Designing a minibinder against a putative TetR family regulator

The target was a putative TetR family transcriptional regulator from Micrococcales, possibly a single domain of it.

Target sequence: MQPDSPINAEAPLHDLTETQRAKRELIFRSVIHLVSERGVASVSVKDVAADSGVALGTIYRFFASKEHMFAAALVRWSEPLAGRVSPVVEDMSEHLIATVRRGTRAYQREKNLLAINVQSSASSDPYVSEVITEFRRSIRETFSISLKGVPTDDANKLTDLVMAIWQDLLTHWYAGRRSMTDGLALAESQIRWAVAGMQADQARRSETGGQ

Starting binder sequence: SRERRRRDRKRLRELWRQLEDLPQDGENEERYLELFREYMAVEARLGVPMSTSPDALEAEDRE

Every structure and binding outcome described here was predicted by computation, and none was measured.

The first variant carried Arg45Ala, in the binder's second helix. The starting design could not be placed reliably on the target, so Arg45 had no identifiable partner. Predicted binding was essentially unchanged, and the edit was not kept. With alanine the placement remained uncertain, and the loss of a long, positive side chain could not be linked to any contact.

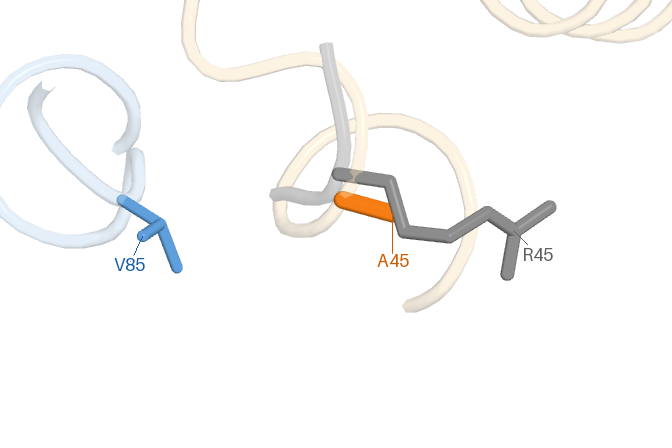
Arg45Ala is shown near target Val85, with the old side chain in gray, the new one in orange and target residues in blue. In every panel, a dashed line is a polar contact in that particular model; the discussion ignores those that don't recur across predictions.

Glu29Arg reversed a charge in the same helix, again at a residue with no known partner. This variant came out behind the starting design in the prediction. It found no settled position either, so contacts could not explain the decline.

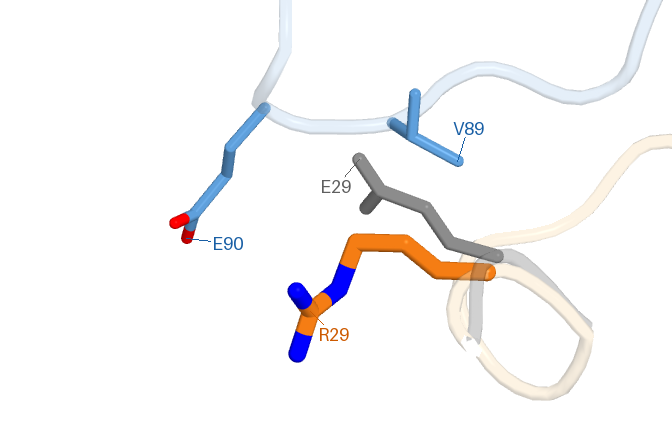
Glu29Arg is shown with target Val89 and Glu90, the old binder overlaid on the new pose.

Asp55Ala removed a negative charge from the third helix, where no contact had been established. Computed binding stayed about level, and the complex remained poorly defined. The starting sequence was retained.

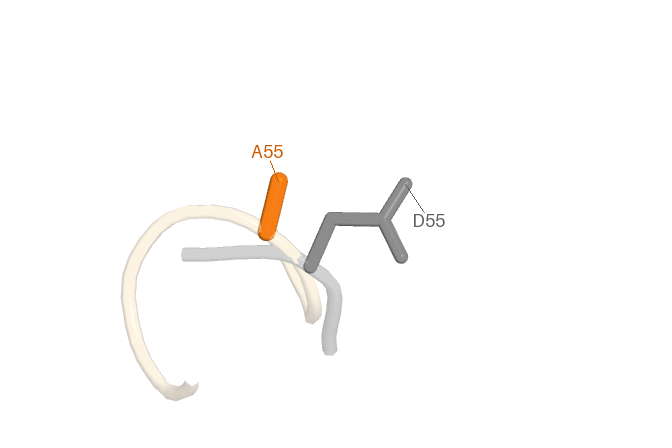
Asp55Ala is shown with no target residue near enough to draw.

Pro49Ser altered the loop following the second helix, where the proline had no assignable contact. The variant was inferior by the score and still lacked a dependable binding mode. Proline restricts the backbone, so serine may have loosened the loop, although the models could not show this.

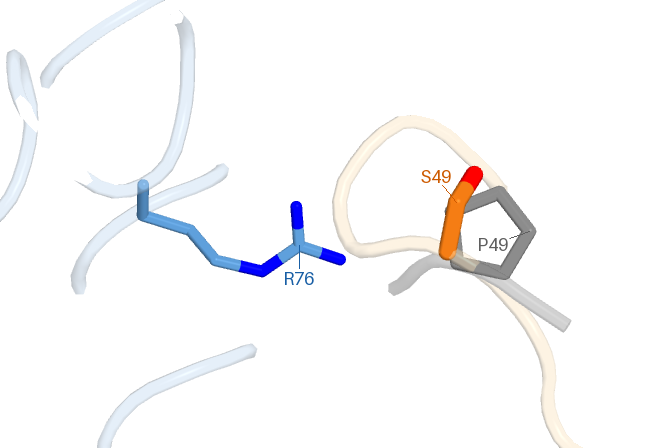
Pro49Ser is shown with target Arg76, the old binder overlaid on the new pose.

Met50Glu put a charge in place of the neighboring hydrophobic loop residue, whose partners were also unknown. Computed binding went down, and no reliable placement emerged. Glutamate is costly to remove from water, which would be a handicap if this position needed to lie against the target.

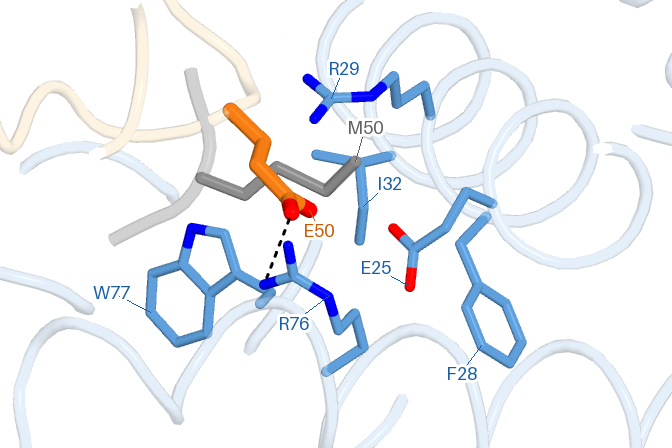
Met50Glu is shown among target Glu25, Phe28, Arg29, Ile32, Arg76 and Trp77.

Pro49Trp + Met50Ile changed both of these unplaced loop residues, introducing a large aromatic ring and a branched side chain. The pair fell behind the starting design in the prediction. The orientation remained uncertain, and the effects of the two edits could not be separated.

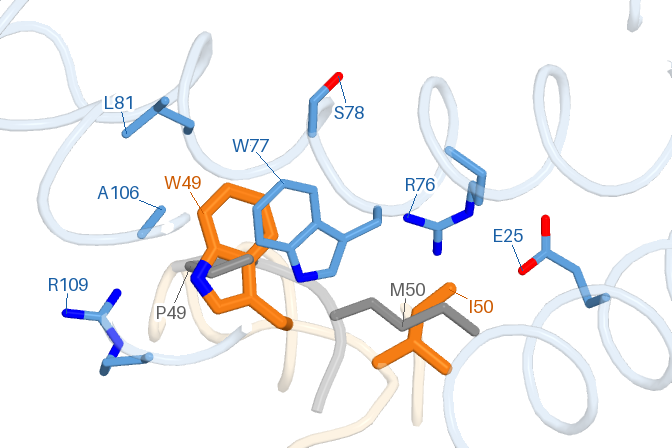
Pro49Trp + Met50Ile is shown with target Glu25, Arg76, Trp77, Ser78, Leu81, Ala106 and Arg109.

Glu43Arg + Leu46Ser reversed a charge and replaced a hydrophobic residue near the end of the second helix. Neither original residue had a defined partner. Predicted binding was reduced, and there was still no trustworthy interface to show which edit mattered.

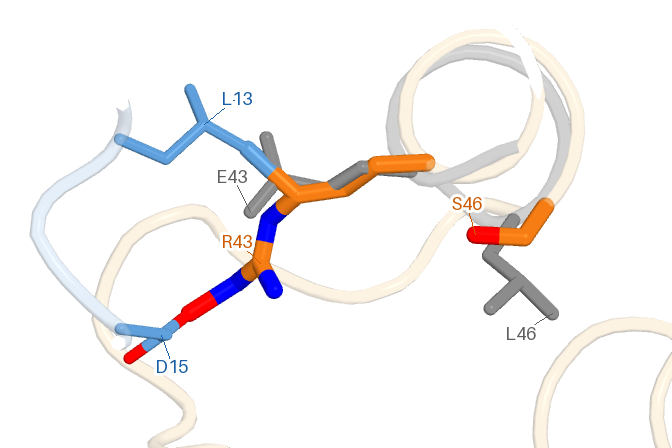
Glu43Arg + Leu46Ser is shown with target Leu13 and Asp15, the old binder overlaid on the new pose.

Glu43Ser exchanged that same glutamate for a small, neutral residue. It too was inferior by the score and left the docking unresolved. Both variants lacking the acid at position 43 had now declined, a tentative sign that its charge was useful.

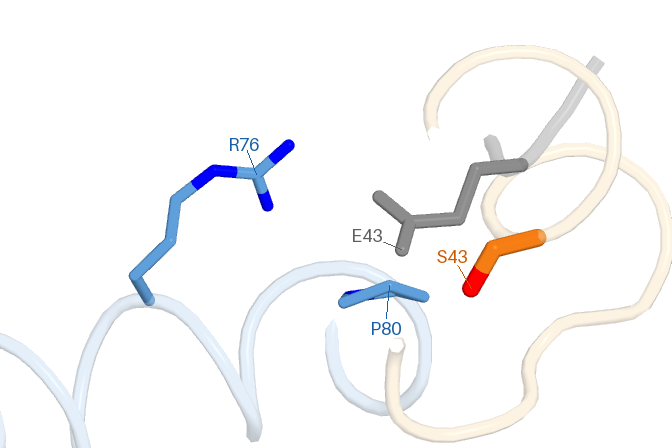
Glu43Ser is shown beside target Arg76 and Pro80.

Leu33Thr + Pro49Met combined edits in the second helix and the following loop, at positions without established contacts. Computed binding went down, with no convincing complex to explain it. Every variant that replaced Pro49 had lost ground, although only Pro49Ser tested that position alone.

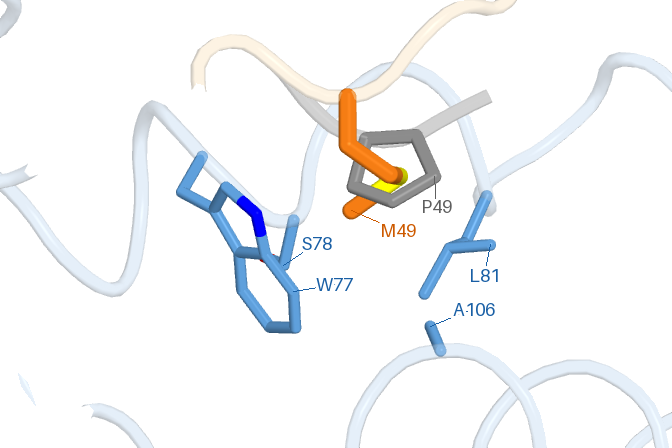
Pro49Met is shown with target Trp77, Ser78, Leu81 and Ala106.

Glu63Asp shortened the binder's C-terminal residue, which had no known contact, while preserving its charge. The prediction was about the same and the placement still uncertain, unsurprising for a conservative change at a chain end. The starting sequence remained the best design so far.

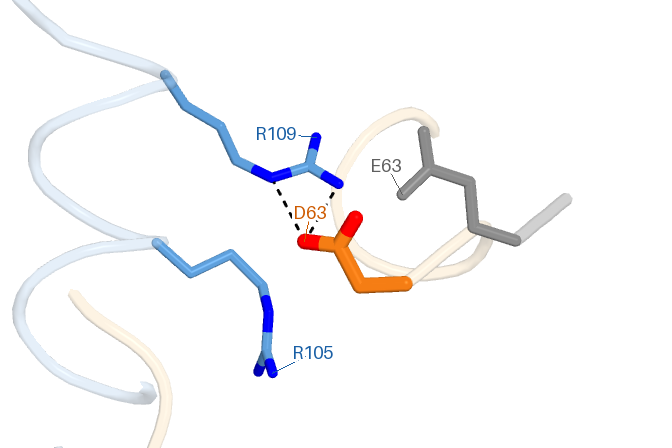
Glu63Asp is shown with target Arg105 and Arg109, the old binder overlaid on the new pose.

Gln24Val + Thr52Ile replaced polar residues in two separate loops with branched hydrophobic ones. Neither old residue had an identifiable partner. Predicted binding was improved, and the binder now took up a credible position on the target. Val24 lay against target Lys23 and Leu26, while Ile52 met target Ile32. Nonpolar contact at separate points may have helped to fix the orientation, but neither edit could be credited alone. Both were carried forward in the new best design so far.

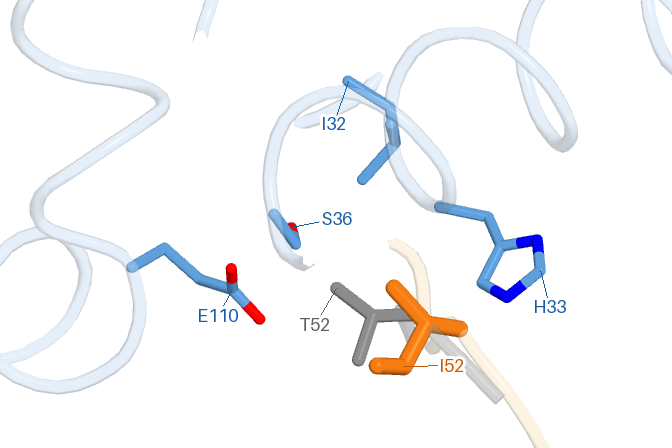
Thr52Ile is shown with target Ile32, His33, Ser36 and Glu110.

Glu43Asp was made on this background, shortening the side chain by one methylene group. Glu43 had formed a salt bridge with target Arg76 and rested against target Pro80, but it also lay near the negative charge of target Glu25. The variant came out far ahead in the prediction and became the best design so far. The binder shifted, and Asp43 formed a salt bridge with target Arg29 instead. Binder Trp16 gained contact with target Leu26, His33 and Asp51, and binder Arg5 no longer sat near the like charge of target Arg84. In exchange, binder Val24 stopped packing against target Leu26, and binder Arg37 against target Glu18. The shorter acid probably favored an arrangement that kept a positive partner, eased repulsion and brought the tryptophan into use.

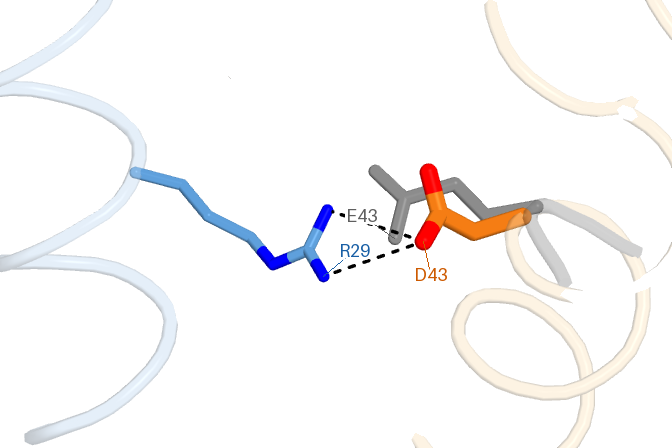
Glu43Asp is shown with target Arg29, the old binder overlaid on the new pose.

Val24Tyr enlarged the loop residue that still touched target Lys23. Computed binding went down sharply relative to the best design so far, and the binder could no longer be placed with confidence. The site may have room for a compact side chain such as valine but not for an aromatic ring, though no clash was demonstrated. Valine was retained.

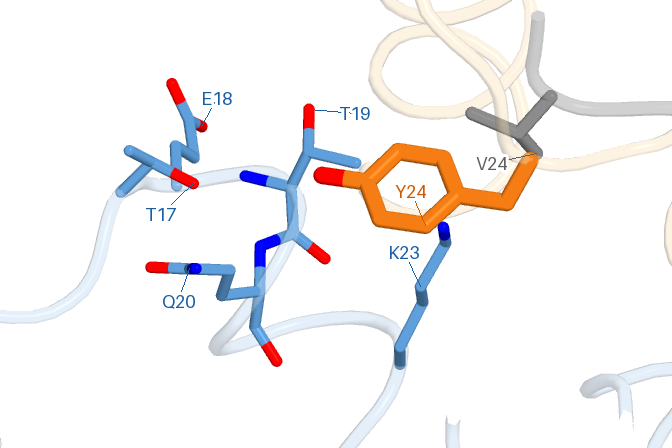
Val24Tyr is overlaid on the earlier design's pose, with target Thr17, Glu18, Thr19, Gln20 and Lys23.

Ser51Leu replaced a loop serine that was hydrogen bonded to target Glu110. The variant was far inferior by the score, and the defined binding mode disappeared. Leucine has no hydroxyl to offer a carboxylate and needs more space, and either difference could have unsettled the loop. Hydrophobic character had accompanied a gain at neighboring position 52, but it did not suit this one, and the serine stayed.

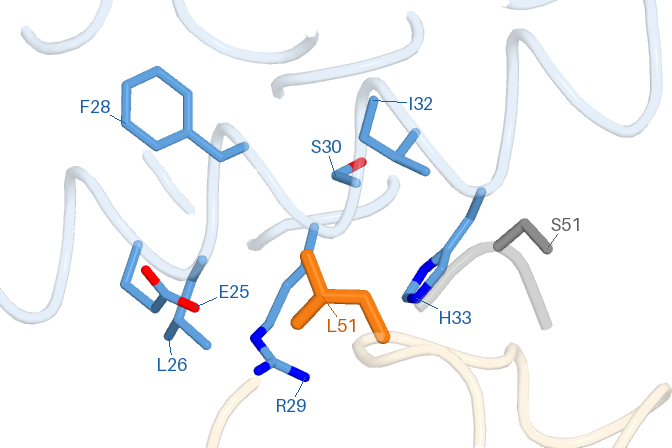
Ser51Leu is overlaid on the earlier design's pose, with target Glu25, Leu26, Phe28, Arg29, Ser30, Ile32 and His33.

Glu20Arg reversed a charge in the first helix, where the glutamate only grazed target Ala50, Asp51, Ser52 and Gly53. Predicted binding was greatly improved. Arg20 settled against target Asp51, Ser52 and Gly53. A long, positive side chain probably suited the surroundings of Asp51 better than another acid did, although no salt bridge was identified. The gain came despite some apparent costs: binder Asp55 now lay near the like charge of target Asp51, and binder Met50 lost its contact with target Phe28 and a backbone hydrogen bond to target His33. This variant became the best design so far.

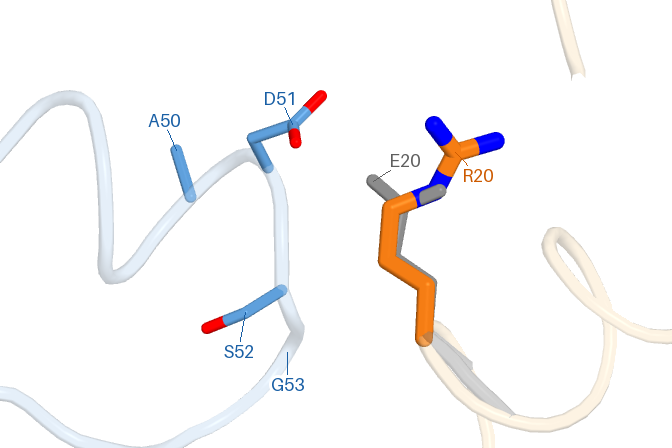
Glu20Arg is shown with target Ala50, Asp51, Ser52 and Gly53.

Asp43Lys reversed the charge of the residue paired with target Arg29. The variant fell far behind in the prediction and had no reliable position on the target. Lysine would remove the salt bridge and set one positive charge against another. This agreed with the earlier serine and arginine variants, whose uncertain models offered weaker evidence: position 43 appeared to need an acid. Aspartate was kept.

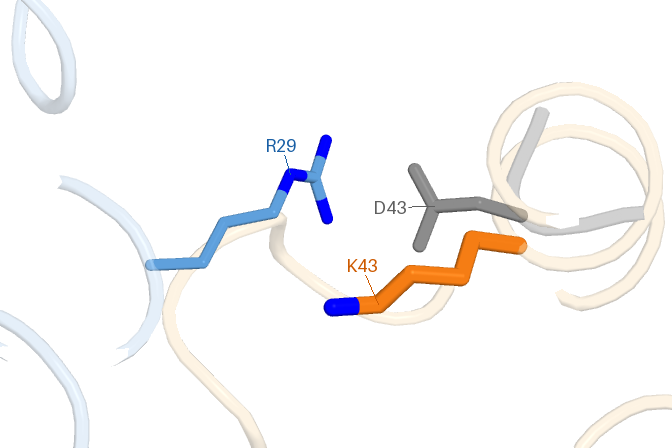
Asp43Lys is overlaid on the earlier design's pose, with target Arg29.

Ser53Asp introduced a charge at a loop position that rested against target His33. Computed binding went down steeply, and the edit was discarded. Asp53 made no consistent contact, and the binder moved. Binder Glu29 left target Thr19, binder Phe36 left target Leu26, and binder Tyr32 exchanged target Lys23 for Ala22. Binder Asp43 now paired with target Arg76 and lay near target Glu25, much as Glu43 once had. A strongly hydrated carboxylate may have fitted poorly where the small, neutral serine had sat, with consequences reaching across the interface.

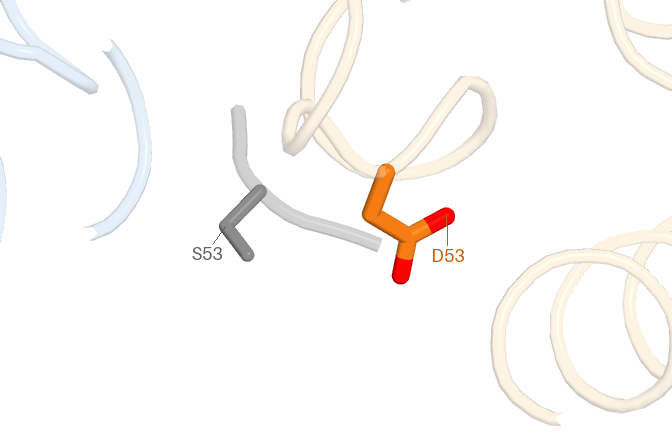
Ser53Asp is shown with the old binder overlaid on the new pose and no target residue near enough to draw.

The best design overall carried Glu20Arg + Gln24Val + Glu43Asp + Thr52Ile. It was far superior to the starting design by the score, and its interface was predicted with confidence.

Final binder sequence: SRERRRRDRKRLRELWRQLRDLPVDGENEERYLELFREYMAVDARLGVPMSISPDALEAEDRE

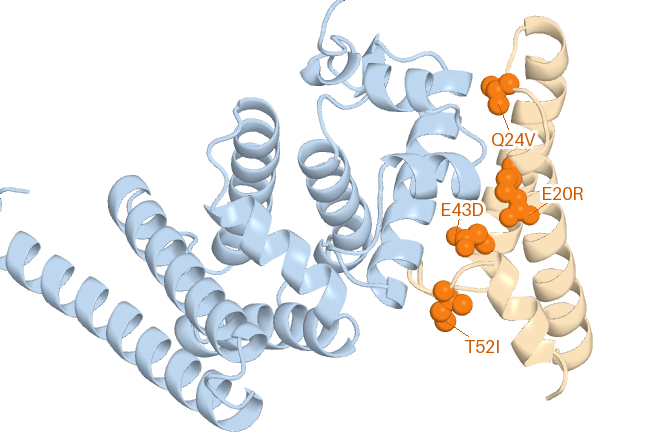
The whole final complex is shown with the target in pale blue, the binder in pale orange and the side chains that differ from the start as orange spheres.

For this target, the predictions favored a binder that covered the helical surface from Glu18 to His33 with large hydrophobic and aromatic side chains. In the binder's first helix, Trp16 lay against target Leu26, Arg29, His33 and Asp51, with Leu19 also on Leu26. In the second, Tyr32 met target Lys23, Leu33 met target Glu18 and Thr19, and Phe36 covered target Ala22, Glu25 and Leu26. Binder Tyr39 and Met40 packed against target Arg29, and binder Met50 reached target Arg29, Ile32, Arg76 and Trp77. Binder Glu29 added a hydrogen bond to target Thr19, and binder Arg37 a salt bridge to target Glu18. Most of these roles were read from the model and never tested by a single edit.

The clearest predicted preferences were for a short acid at binder position 43, facing target Arg29, and an arginine at position 20, beside target Asp51. The models also favored a compact hydrophobic residue at 24 and small, neutral serines at 51 and 53, next to target Glu110 and His33 respectively. Ile52 was retained, but it was never tested alone and was not among the final contacts. The changes most strongly disfavored were a positive charge at 43, an aromatic ring at 24, leucine at 51 and an acid at 53. On weaker evidence, the predictions also favored leaving Glu29, Pro49 and Met50 as they were.